Substitutions in a nanobody against a YtkA-like domain

The target is a YtkA-like domain-containing protein from Betaproteobacteria.

Target sequence: MRLRSALAGLLIAAPALACDPGLPGGDAARIEGQRYVLAWRPRPAPIRLGEFFALEIAVCARDGASVPTMLRVDAQMPEHRHGMNYRPSVARAGEGRFVASGLLFHMPGRWELAFDLRAAEHGETLRASVTIP

Starting nanobody, numbered sequentially and not by an antibody scheme: EVQLVESGGGLVQPGGSLRLSCAASGRTSSINATGWFRQAPGQEREFVALIIWSDGSTDYSDSAKGRFTISRDNAKNTVYLQMNSLKPEDTGVYFCAAIVRGTRYFAYWGQGTQVTVSS

Predicted starting complex, target first:
Amino acid sequence: MRLRSALAGLLIAAPALACDPGLPGGDAARIEGQRYVLAWRPRPAPIRLGEFFALEIAVCARDGASVPTMLRVDAQMPEHRHGMNYRPSVARAGEGRFVASGLLFHMPGRWELAFDLRAAEHGETLRASVTIP
Amino acid sequence: EVQLVESGGGLVQPGGSLRLSCAASGRTSSINATGWFRQAPGQEREFVALIIWSDGSTDYSDSAKGRFTISRDNAKNTVYLQMNSLKPEDTGVYFCAAIVRGTRYFAYWGQGTQVTVSS
Repeated sequence: MRLRSALAGLLIAAPALACDPGLPGGDAARIEGQRYVLAWRPRPAPIRLGEFFALEIAVCARDGASVPTMLRVDAQMPEHRHGMNYRPSVARAGEGRFVASGLLFHMPGRWELAFDLRAAEHGETLRASVTIP
Repeated sequence: EVQLVESGGGLVQPGGSLRLSCAASGRTSSINATGWFRQAPGQEREFVALIIWSDGSTDYSDSAKGRFTISRDNAKNTVYLQMNSLKPEDTGVYFCAAIVRGTRYFAYWGQGTQVTVSS
């Protein structure tokens, strides 16, 4: 007695509803957090020692998280315990879109970007490292 | 060495205007760039605007664009921030800072001037 099991190919649909922040161009870096997924890239690229740059930022909320209403950006050198001595200015550029202006990495070494996302009752800080030669 | 002194702050109603000045003294020929920054109570200093001394090129935060203008006079020792259409969220201490030849960062800071926008 042979059982014929039809292997129903379970087409696991790629989660089309997965949180995708959608910075086009393929040059964006991605940070996956508990509540948010964030994509970012510098303009101009690459980041150069002693040259001003901006960040283009896109954020989406995972299921169960509120859309962020604020973003603050900071940049620090953890091994030196100092940073730019000021914050970049962050502006909304659309739903889930932000631009941070006035960044300047003045020393070679490892810089850490901190993206502090806030919504009504919760928030999350996402981090990325950038090494300047 | 460079010294920077801000002036022109004050109390103004929403929709009003102020002109801030940043007077530089000392080795002013070494200045490459001047920036304006603001600090609200309980917060860190935030970028507002910058001007490159060699070519006069400027950049602004998005909150400043269309309302604020950074400029430098022909004597090259004073930088201005003209602030129009002021809002309560513009309230804070405004600092100027300079990048000088041989550095890549804002090495010299003024003491700040208070701007208060309130009805």

All structures and outcomes here come from comparing computed models, and none is measured.

1. Taken on its own, R104P appears to disfavor binding in the model. Arg104, in the binder's CDR3, lies against target Leu49, Gly50 and His106 and hydrogen-bonds to the His106 backbone. Proline keeps only the packing on His106, probably because it is too short to cover the patch. Binder framework residue Arg45 also loses a hydrogen bond to target Asn85. The starting design remains the baseline.

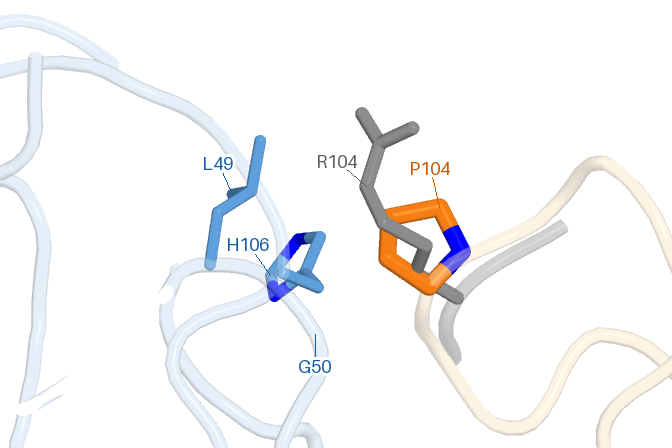
R104P beside target Leu49, Gly50 and His106, with the old side chain gray, the new one orange and target residues blue. Throughout, dashed lines are the polar contacts of just the one model drawn; the text goes by what most predictions agree on, which may be fewer bonds.

2. Once T34V+D55S+F106Y is made, the predicted interaction is badly undermined. Binder positions 34 (CDR1) and 55 (CDR2) have no stable target contact before or after, and in CDR3, Tyr106 meets target Phe52 and Tyr86 as Phe106 does. The contacts don't explain the drop or single out a culprit, and the mutant is discarded.

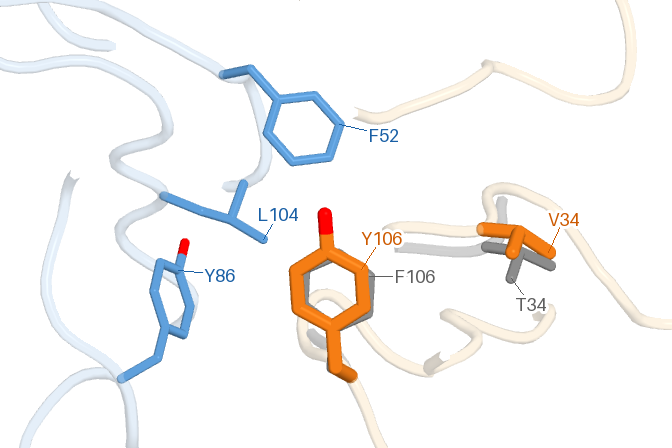
F106Y and T34V, with target Phe52, Tyr86 and Leu104.

3. Under A33T, the interface is expected to become stronger. Ala33 in the binder's CDR1 has no lasting contact with the target, whereas threonine reaches target Phe52. The larger, branched side chain plausibly covers more of that aromatic ring. This mutant becomes the baseline.

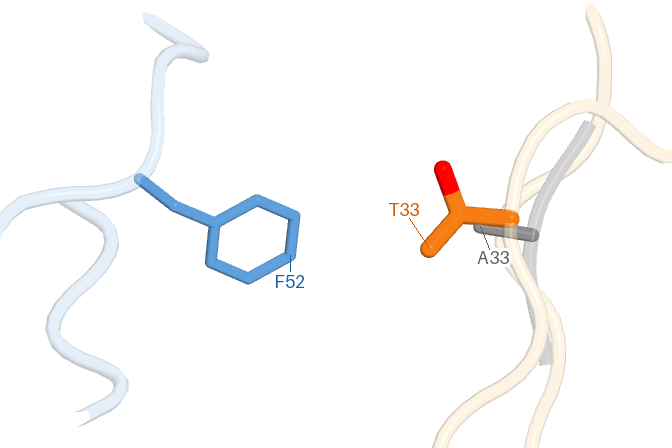
A33T, shown with target Phe52.

4. The V100A+R101A+Y105K change seems to help predicted binding. In the binder's CDR3, positions 100 and 101 make no steady contact in either form, and Lys105 takes over the tyrosine's packing against target His106. Binder Phe106 now also touches target Leu104, so the loop may settle more snugly. No one substitution can be credited, and all three join the baseline.

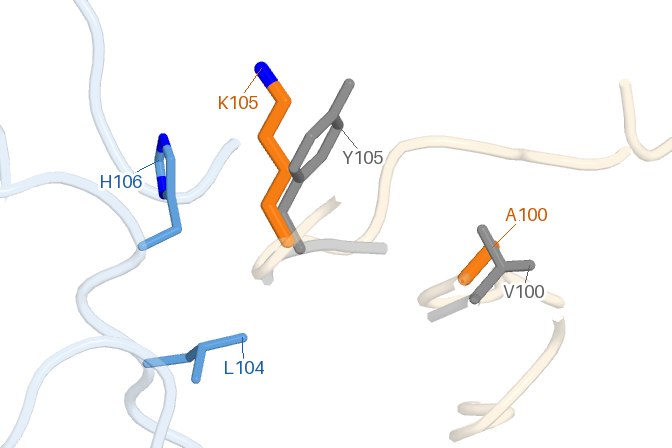
Y105K and V100A, with target Leu104 and His106.

5. The L50Y+R104I+F106W mutant's predicted affinity sinks below the baseline. Binder Tyr50 (CDR2) still touches target Phe52, and binder Trp106 keeps the phenylalanine's partners. Binder Ile104 covers the arginine's patch, but its side chain cannot hydrogen-bond to the target His106 backbone. Binder Ile99 also comes off target Phe52. Crowding by the larger rings is one possible cause, and the set is dropped.

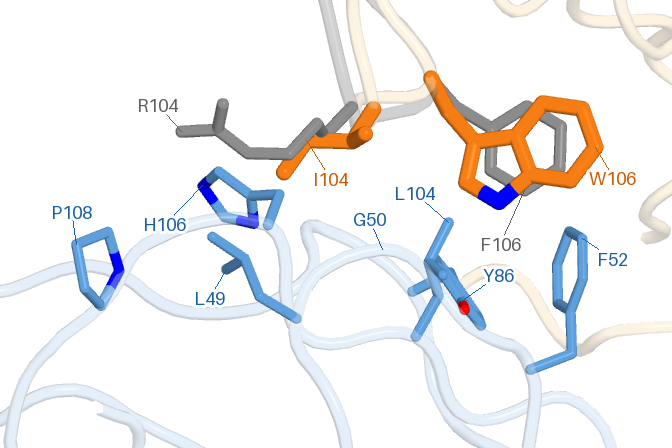
R104I and F106W among target Leu49, Gly50, Phe52, Tyr86, Leu104 and His106.

6. With L50V, computed affinity improves. Both leucine and valine at this CDR2 position rest on target Phe52, and binder Ile99 actually loses its packing on that ring, so added contact is not the explanation. A compact hydrophobic side chain may simply fit better here. Val50 is carried forward.

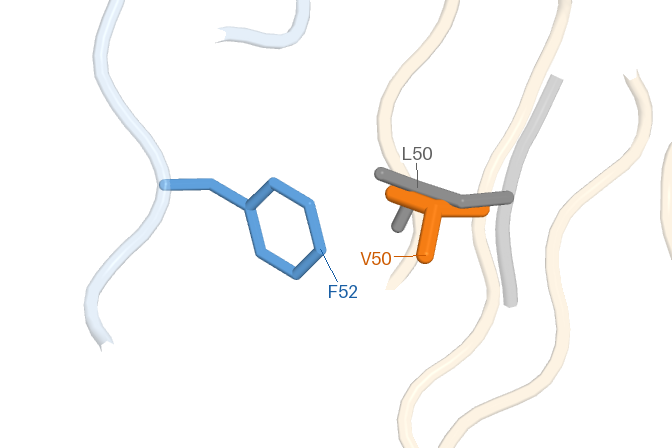
L50V next to target Phe52.

7. By itself, I99M is predicted to disfavor binding. Either side chain at this CDR3 position only grazes target Phe52 and Leu104. Nearby, binder Phe106 gains a backbone hydrogen bond to target Asn85 but leaves target Leu104, and binder Arg45 loses a hydrogen bond to Asn85. Flexible methionine may support the loop less well, and Ile99 stays.

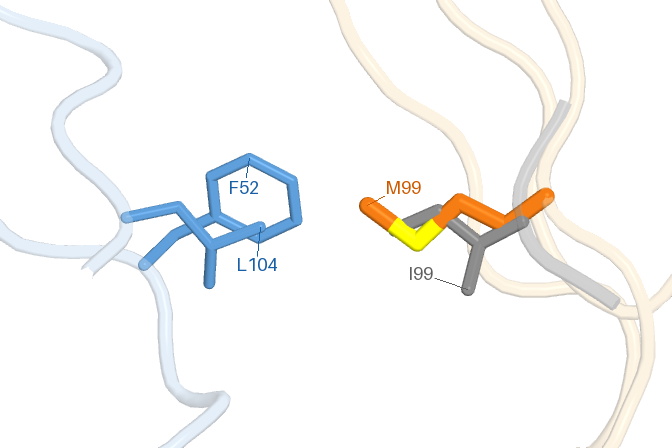
I99M, with target Phe52 and Leu104.

8. Once T33S+K105R+F106Y is in place, the modelled interaction is much weaker. Binder Ser33, lacking threonine's methyl group, merely brushes target Phe52, while binder Arg105 still meets target His106. Binder Tyr106 keeps target Phe52 and gains a backbone hydrogen bond to target Asn85, but gives up target Tyr86 and Leu104. Hydrogen bonds from binder Arg45 to Asn85 and from binder Arg104 to the target His106 backbone also go. These losses may add up, and the baseline stands.

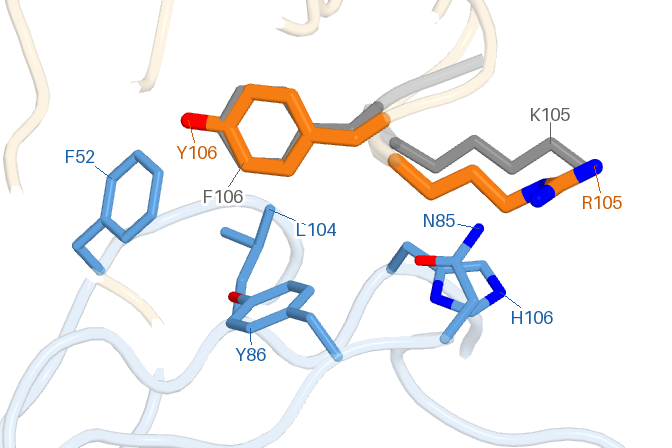
F106Y and K105R, with target Phe52, Asn85, Tyr86, Leu104 and His106.

9. Under R104K+K105V+F106I, the interface is predicted to weaken. The nanobody shifts position: its Lys104 and Ile106 hold no steady contact, its Val105 lies on target Leu49 and Gly50, and its Arg45 loses a hydrogen bond to target Asn85. Binder Phe37, Arg45 and Ile99 pick up target Phe52, Tyr86 and Leu104, respectively, but this apparently cannot replace the original CDR3 contacts. None of the substitutions is kept.

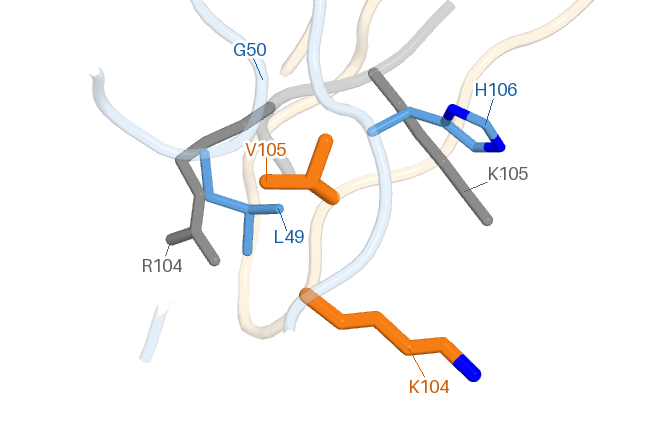
R104K and K105V, with the old binder overlaid on the new pose beside target Leu49, Gly50 and His106.

10. The R104Y change seems to do essentially nothing to predicted binding. Tyrosine spans target Leu49, Gly50 and His106 as arginine does, without the backbone hydrogen bond, and binder framework residue Asp62 gains contact with target Val99. Set beside the proline result, this suggests that covering the patch matters more than the charge or that bond. The baseline keeps Arg104.

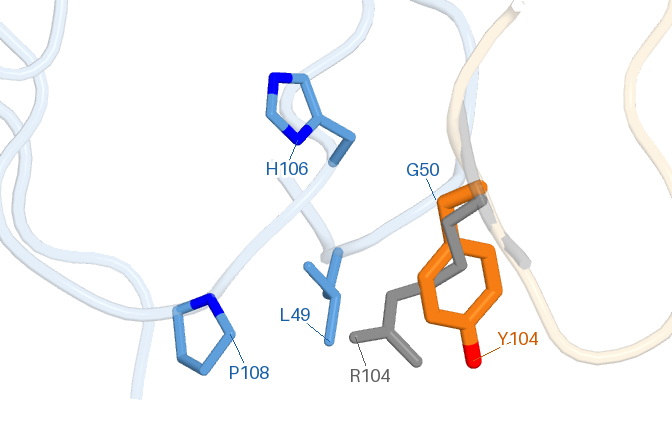
R104Y, with target Leu49, Gly50, His106 and Pro108.

11. The F106L mutant's affinity is expected to fall below the baseline. Leucine still touches target Phe52, Tyr86 and Leu104, but binder Arg45 loses its hydrogen bonding to target Asn85, and binder Arg104 its bond to the target His106 backbone. A flat ring may fill this aromatic site in a way that keeps the neighboring contacts aligned. Phenylalanine is retained.

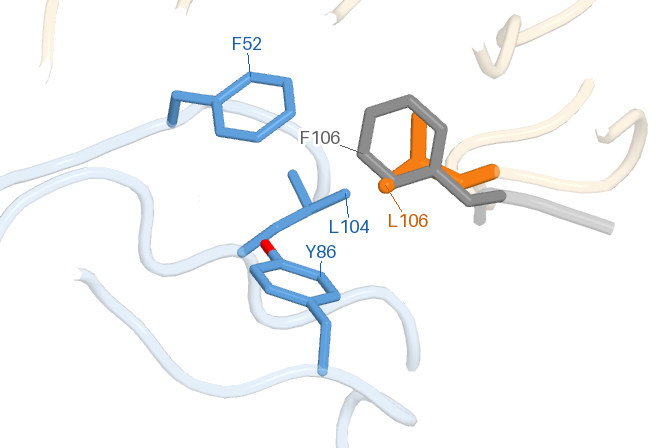
F106L among target Phe52, Tyr86 and Leu104.

12. With I99V, computed affinity worsens sharply. Binder Ile99 only skims target Phe52 and Leu104, and valine, one carbon smaller, has no steady contact. So small a contact change doesn't account for the size of the effect. Since methionine also fares worse, isoleucine's particular shape may brace CDR3, and it stays in the baseline.

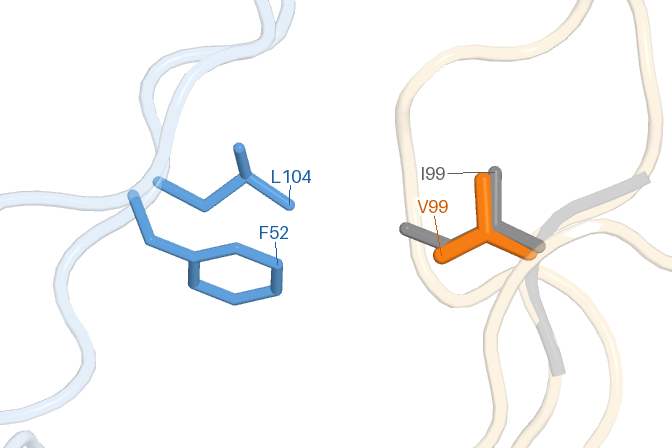
I99V, shown with target Phe52 and Leu104.

13. Taken alone, F106Y appears to disfavor binding in the model. Tyrosine touches the same target Phe52, Tyr86 and Leu104, so the contacts offer no explanation, though a hydroxyl may be costly to bury among these largely nonpolar side chains. It could have contributed to the larger drops in mutants 2 and 8, and it is not adopted.

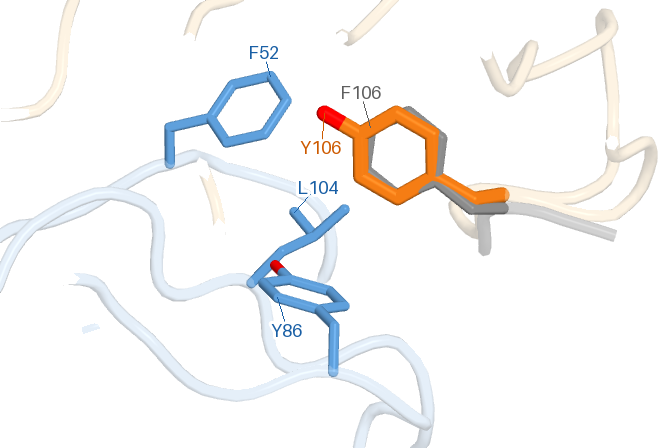
F106Y beside target Phe52, Tyr86 and Leu104.

14. Once V50A+R104Y+F106R is made, the predicted interaction is severely undermined. The nanobody moves on the target. Its Ala50 still reaches target Phe52, but its Tyr104 and Arg106 have no stable partners, its Lys105 leaves target His106, and its Arg45 loses a hydrogen bond to target Asn85. New framework contacts, including a salt bridge from binder Glu46 to target Arg87, do not compensate. As R104Y alone is neutral, a charge at the hydrophobic site of binder position 106 is a reasonable suspect, though V50A may contribute. The baseline is unchanged.

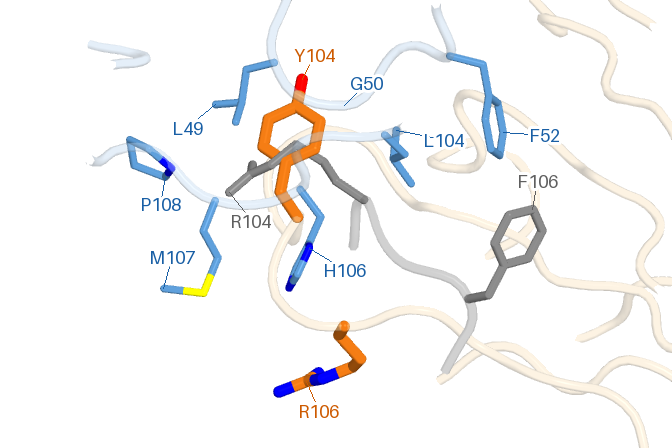
R104Y and F106R, with target residues including Leu49, Gly50, Phe52, Leu104 and His106.

15. Under F106W, the interface is expected to become much weaker. Tryptophan keeps target Phe52 and Tyr86 but loses target Leu104. Binder Arg45 drops a hydrogen bond to target Asn85, while binder Asp62 gains target Val99. The indole is probably too bulky to sit as phenylalanine does, and the substitution is left out.

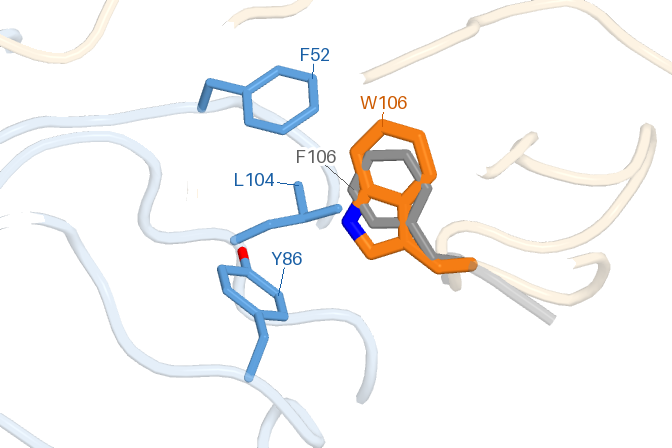
F106W, with target Phe52, Tyr86 and Leu104.

The best design is mutant 6, which carries A33T+L50V+V100A+R101A+Y105K. Its interface is confidently modelled, and it is predicted to bind far better than the starting nanobody.

Final sequence: EVQLVESGGGLVQPGGSLRLSCAASGRTSSINTTGWFRQAPGQEREFVAVIIWSDGSTDYSDSAKGRFTISRDNAKNTVYLQMNSLKPEDTGVYFCAAIAAGTRKFAYWGQGTQVTVSS

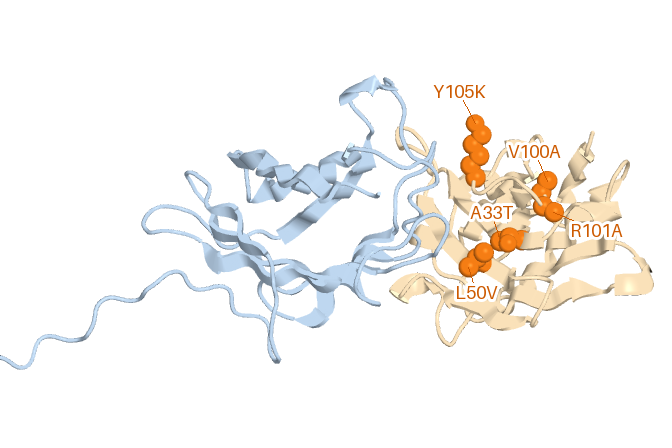
The whole final complex, with the target pale blue, the binder pale orange and side chains that differ from the start as orange spheres.

The predictions favor a closely fitted hydrophobic surface against target Phe52, Tyr86 and Leu104. On the binder, that means phenylalanine at 106, with compact, branched Thr33 and Val50 also meeting target Phe52, and isoleucine at 99 despite its marginal contact. Binder position 104 does best with a long side chain, arginine or tyrosine, across target Leu49, Gly50 and His106. Binder Ala100, Ala101 and Lys105 are supported only as a group.

The binder's framework, never varied here, supplies the rest of the modelled interface. Its Phe37 and Phe47 lie on target Tyr86, its Arg45 and Phe47 pair backbone to backbone with target Arg87, and its Glu44 forms a salt bridge with that arginine. Binder Gln43 and Arg45 hydrogen-bond to target Arg72 and Asn85, respectively.

In the binder, the predictions argue against proline at 104, methionine or valine at 99, and a smaller, larger or more polar replacement for Phe106, even one that appears to touch the same target residues.